The target is bacterial 2-oxoglutarate dehydrogenase E1, possibly a single domain of it.

Target sequence: MKAITLWQPWAQAIALGLKRIETRSWATHYRGPVAIHAAKRPLPDMTPFAGIFPDGTAFPPGAVIAITSIEDCLPMTEAFISGLSGTERLLGVYAPGRFAWILGPIRPLQPVIPISGHQGLWNWKQM

Starting nanobody, numbered sequentially along the chain: EVQLVESGGGLVQAGGSLRLSCVASGIDLSLILTAWYRQPPGNERDWVATIKDDYIRYADSVKGRFTVSRDNAKNTLYLQMNSLEPEDTATYYCWDYGGGIWGQGTLVTVSS

The two are predicted to dock like this:
Amino acid sequence: MKAITLWQPWAQAIALGLKRIETRSWATHYRGPVAIHAAKRPLPDMTPFAGIFPDGTAFPPGAVIAITSIEDCLPMTEAFISGLSGTERLLGVYAPGRFAWILGPIRPLQPVIPISGHQGLWNWKQM
Amino acid sequence: EVQLVESGGGLVQAGGSLRLSCVASGIDLSLILTAWYRQPPGNERDWVATIKDDYIRYADSVKGRFTVSRDNAKNTLYLQMNSLEPEDTATYYCWDYGGGIWGQGTLVTVSS
Repeated sequence: MKAITLWQPWAQAIALGLKRIETRSWATHYRGPVAIHAAKRPLPDMTPFAGIFPDGTAFPPGAVIAITSIEDCLPMTEAFISGLSGTERLLGVYAPGRFAWILGPIRPLQPVIPISGHQGLWNWKQM
Repeated sequence: EVQLVESGGGLVQAGGSLRLSCVASGIDLSLILTAWYRQPPGNERDWVATIKDDYIRYADSVKGRFTVSRDNAKNTLYLQMNSLEPEDTATYYCWDYGGGIWGQGTLVTVSS
């Protein structure tokens, strides 16, 4: 399965359905299942995010935390960006010339699957 | 490479005002979540304010006295500090959540 790695709290935002678009500087032709991997990087101070995440939300590091799909990859335009919700704009990097990876339905994993991540769109081998 | 450089700190009497600046290079501040933090002498870093577009948040201790803003043409983050109190004495840092990068800090000393 393909996987993408994000830092927390952005990985958990996808797992909760708060972040439905992954933002990248590069496009992909890949369509299909994708694992959401949370980097090992320590959780930053969450005080500025007060009221964004439900109380008691966990932010697992160094693990695959959800399964979704890449359903589309759109170049960002001013029109595309202006149509986004405030929460979506907060949880991504939106500028013309970047790409929006449109995610499908989210299936959070319980338990999460501990594993080291990689850069880009990488291959996760499930044994 | 990403760099953040704070300036505008100094010695000021209680009730006074200062404006801090954070100049960024290697990253566009208008596209990312950025924050001001402060570290009082001998204490932990405390969050002060956060800005991204129209998402702006303040710590309760500074609400109504401090204003965060941004000049996109200069790639510069500002913190306007009014009605300063001795408890505001700290080294002030800007922080880039996207890159996980701290600036070197600028010292603010508020005398009574």

All structures and binding outcomes here come from computational prediction, not from measurement.

The first mutant combines L31F in CDR1 with K52T in CDR2. Once both are introduced, the nanobody is predicted to become a much weaker binder, with no reliable placement on the target. Originally L31 rests against target A95, while K52 lies against target L90 and hydrogen-bonds to the backbone of R89, L90 and G92. Threonine is probably too short to reach those groups, but the bulkier F31 may share the blame.

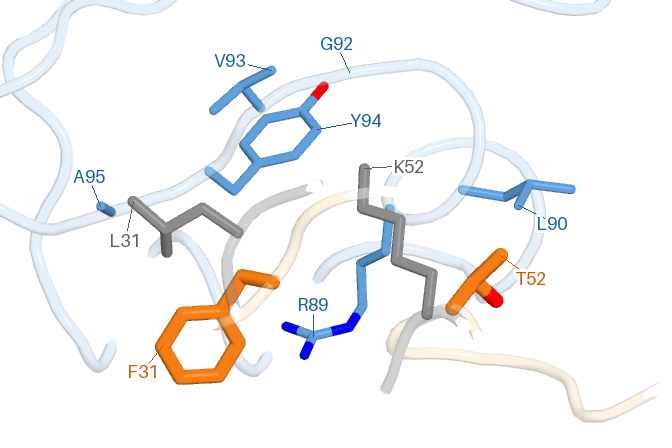
L31F and K52T overlaid on the earlier pose near target R89, L90, G92 and A95, with old side chains gray, new ones orange and target residues blue. The close-ups each come from a single predicted structure, whose polar contacts are dashed; the text follows the consensus of the predictions, so the two can differ.

For the Y97I mutant in CDR3, predicted binding strength shrinks. The tyrosine contacts target P44, P48 and F49 and hydrogen-bonds to the D45 backbone. Isoleucine keeps P48 and F49 and adds W10, but loses P44 and the hydrogen bond. Elsewhere, binder Y55 gains a bond to the target A50 backbone and K52 loses its bond to L90. Hydrophobicity alone apparently cannot replace a long, hydroxyl-tipped ring.

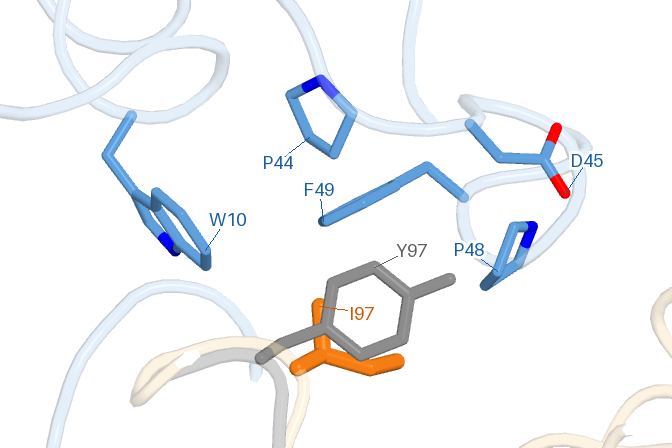
Y97I beside target W10, P44, D45, P48 and F49.

G100N, also in CDR3, is expected to leave the nanobody binding more tightly. Position 100 only grazes target R41 both before and after, but binder W95 now meets target P44. The benefit may be indirect, with a residue less flexible than glycine settling the loop. This becomes the best design so far.

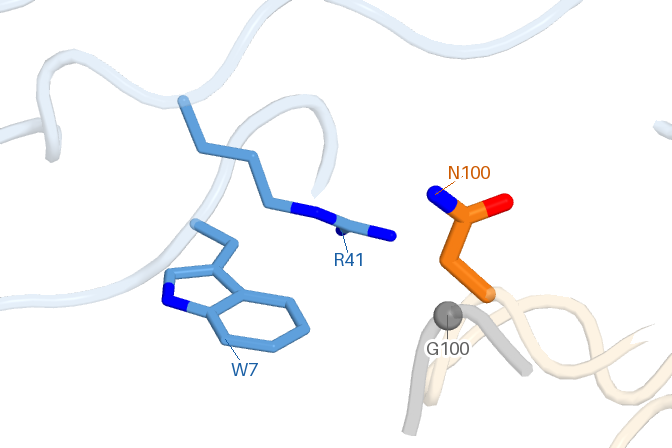
G100N near target W7 and R41.

After L33I in CDR1, modelled binding is greatly reduced, and the complex has no dependable arrangement. The leucine sits against target F49. Isoleucine is equally large and hydrophobic but branches closer to the backbone, so this contact seems to depend on shape.

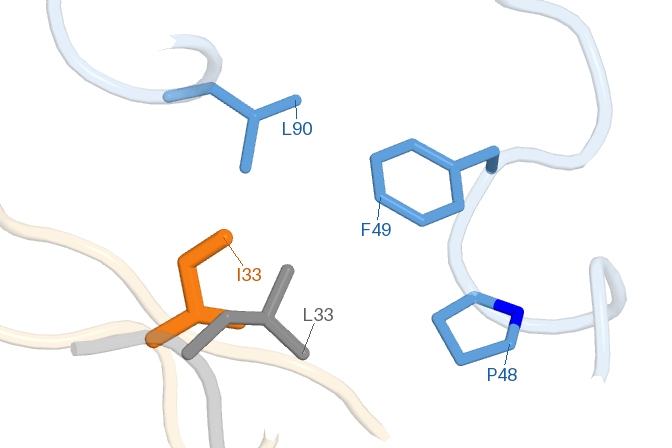
L33I with target P48, F49 and L90.

With Y97N and G99N introduced together, predicted affinity falls sharply and the binding mode becomes uncertain. In the best design so far, Y97 contacts target W10, P44, P48 and F49 and bonds to the D45 backbone, whereas G99 only brushes W7 and R41. Losing the ring is the likelier cause, though this mutant cannot separate the two substitutions.

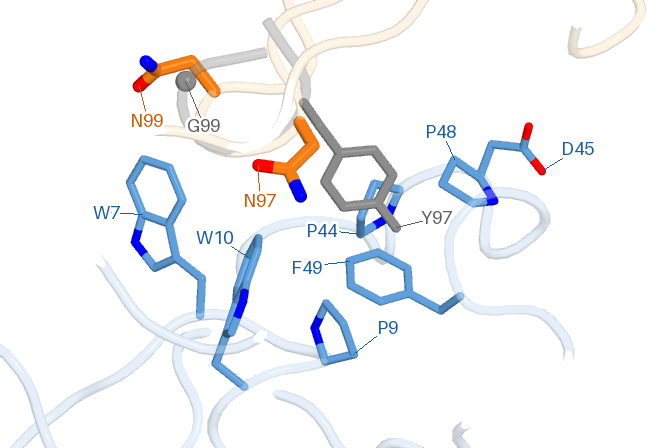
Y97N and G99N among target W7, W10, P44, D45, P48 and F49.

Once Y55D is introduced in CDR2, the nanobody becomes a far weaker binder in the prediction, without a credible docked position. Y55 hydrogen-bonds to the backbone of target P48 and leans on target I52 and L90. Aspartate probably falls short of that backbone while bringing a charge close to two hydrophobic side chains.

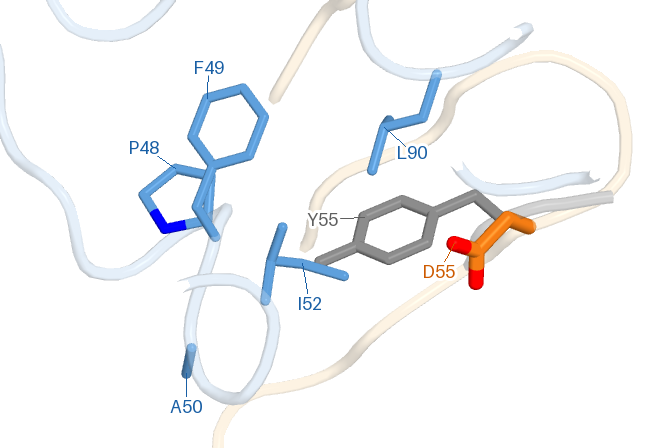
Y55D overlaid on the earlier pose, with target P48, I52 and L90.

For the L33G mutant, computed binding strength shrinks drastically, and no trustworthy complex emerges. Glycine removes the side chain that meets target F49, presumably leaving a gap and loosening CDR1. Taken with L33I, this suggests that both the bulk and the shape of leucine matter.

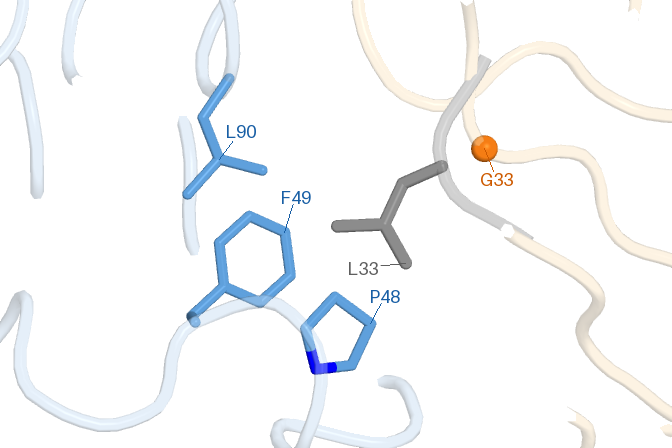
L33G with target P48, F49 and L90.

T50F in CDR2 is predicted to leave the nanobody binding much less tightly, with its position on the target unresolved. The small threonine fits against target P48. Aromatic rings often stack well on proline, but binder W47, Y55 and Y97 already surround this one, so there may be no room for another.

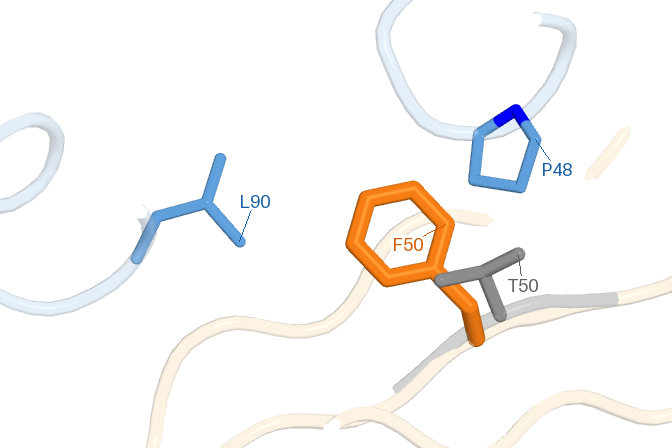
T50F beside target P48 and L90.

After Y97E, predicted binding is severely reduced and no convincing pose remains. Glutamate can form hydrogen bonds, but it lacks the flat face that tyrosine offers target W10, P44, P48 and F49. Burying its charge in this hydrophobic pocket, near the acidic target D45, is probably costly.

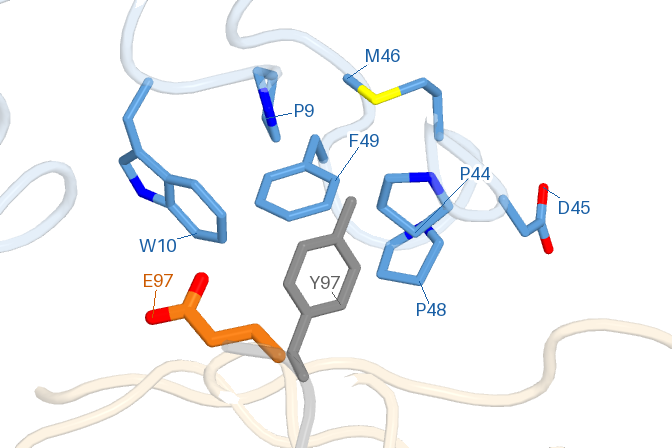
Y97E among target W10, P44, D45, P48 and F49.

With G98N introduced in CDR3, modelled affinity rises. The glycine makes only glancing contact with target W7, W10 and R41, whereas asparagine settles against W10. Its flat amide can lie along a tryptophan ring, and replacing glycine may also steady the neighboring Y97. G98N joins G100N in the best design so far.

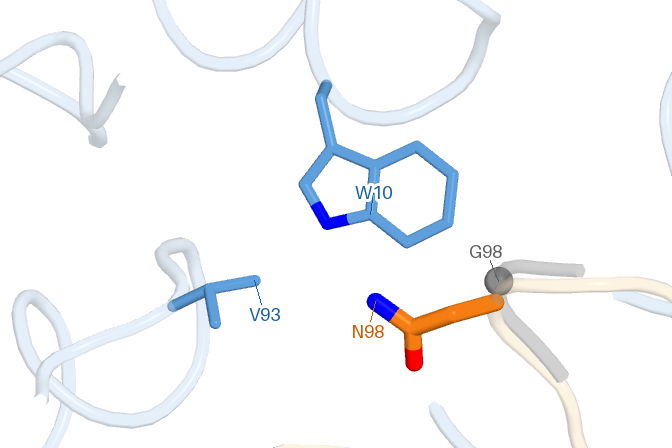
G98N near target W10 and V93.

Once Y97D is introduced, the nanobody is expected to become a much weaker binder, and it cannot be placed with confidence. Y97 by now touches target P9 as well as W10, P44, P48 and F49. Aspartate is shorter than glutamate and carries the same charge, so it likely leaves this pocket underfilled and cannot reproduce the bond to the D45 backbone.

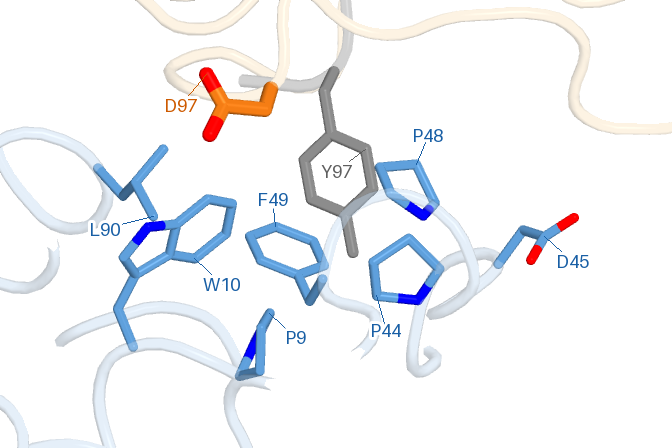
Y97D among target P9, W10, P44, D45, P48 and F49.

For the mutant pairing W95Q with G99N in CDR3, predicted binding strength grows. Binder position 95 gives up its contact with target P44, and the glutamine finds no lasting partner. Position 99 goes from no consistent contact to a light touch on target W7. These contacts do not explain the gain, and neither substitution can be credited alone. Both are carried into the best design so far.

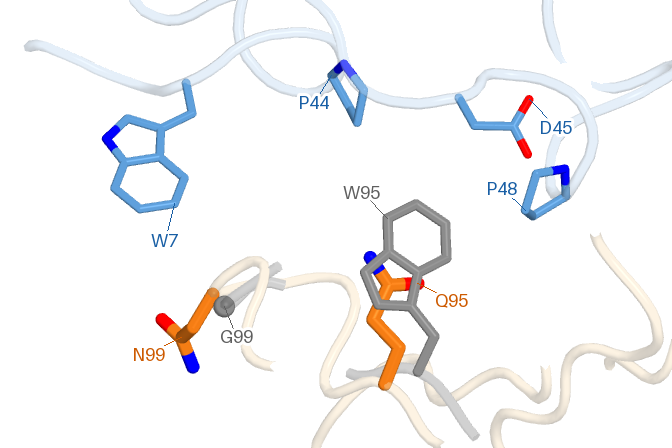
W95Q and G99N near target W7, P44, D45 and P48.

Y55I together with N99W leaves the nanobody binding far less tightly in the prediction. I55 loses the tyrosine's bond to the target P48 backbone and its contacts with I52 and L90, while W99 trades a faint touch on target W7 for contact with V93. The interface also shifts: binder I32 meets target V93, binder L33 meets target L90, and binder R57 bonds to the target A50 backbone, but K52 loses its bond to L90. The new contacts apparently do not compensate. Losing Y55 is a plausible cause, as with Y55D, although W99 may contribute.

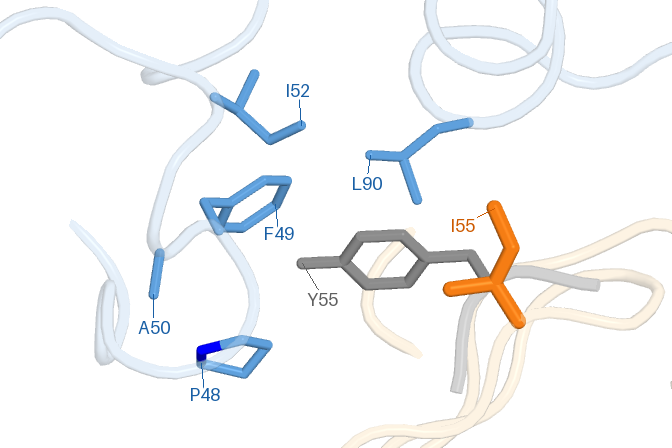
Y55I with target P48, I52 and L90.

After Y97N alone, computed binding is reduced. Asparagine retains target F49 but loses W10, P44, P48 and the bond to the D45 backbone, presumably because it is too small to span the pocket. N97 and N99 were paired earlier with a larger loss, so the Q95 and N98 acquired since may cushion the change.

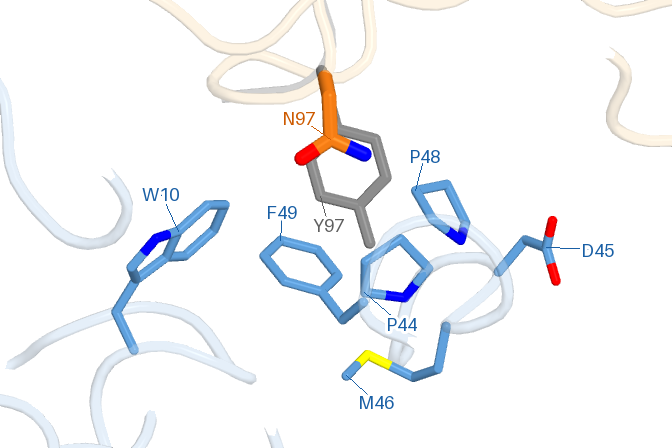
Y97N among target W10, P44, D45, P48 and F49.

With D53S introduced in CDR2, predicted affinity falls. Neither side chain touches the target consistently, so direct contacts do not account for this. Aspartate might help shape the loop that presents K52, or favor the positive charge of target R89 from a distance.

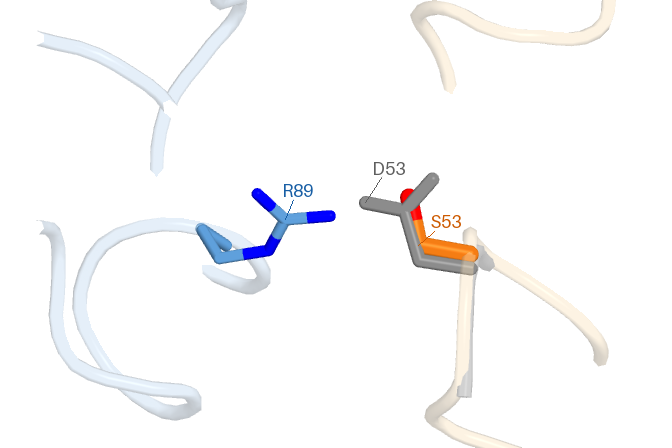
D53S near target R89.

Once K52L is introduced, the nanobody is predicted to become a far weaker binder, with no well-defined pose. Leucine could in principle still rest against target L90, but its side chain cannot hydrogen-bond to the backbone of R89, L90 and G92. This points to lysine's long reach and charged tip as essential, consistent with the mutant containing K52T.

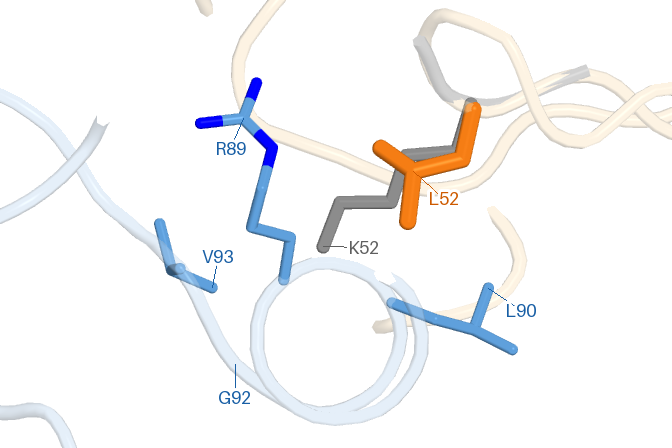
K52L overlaid on the earlier pose, with target R89, L90, G92 and V93.

The best design overall carries W95Q, G98N, G99N and G100N. It is predicted to bind far better than the starting nanobody, and its interface is modelled with confidence.

Final sequence: EVQLVESGGGLVQAGGSLRLSCVASGIDLSLILTAWYRQPPGNERDWVATIKDDYIRYADSVKGRFTVSRDNAKNTLYLQMNSLEPEDTATYYCQDYNNNIWGQGTLVTVSS

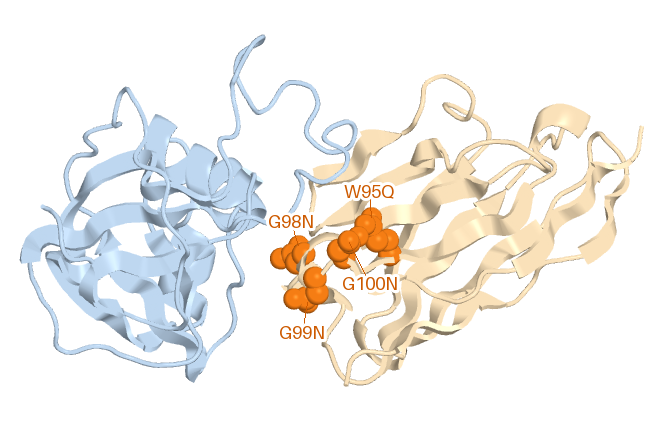
The final complex, with the target pale blue, the binder pale orange and the side chains that differ from the start as orange spheres.

The predictions favor a binder that closely fits the target loop from P44 to F49 and hydrogen-bonds to exposed backbone. Binder position 97 wants tyrosine, which covers target W10, P44, P48 and F49 while bonding to the D45 backbone. Position 55 likewise favors tyrosine, joining the target P48 backbone to I52 and L90. Position 52 wants lysine for the backbone of target R89, L90 and G92, position 33 wants leucine against F49, and position 50 suits a small residue such as threonine against P48. Binder L31 on target V93 and A95, framework Y37 on D45 and framework W47 on T47 and P48 complete the interface, though none is varied alone.

The predicted gains come from CDR3 around Y97, where asparagines replace the glycines at 98 and 100, and at 99 in combination with Q95. None of these is a main contact in the final complex, so they may act through loop shape. The predictions argue against acidic residues at 55 or 97, smaller side chains at 97, leucine at 52, isoleucine or glycine at 33, a bulky ring at 50, and serine in place of D53.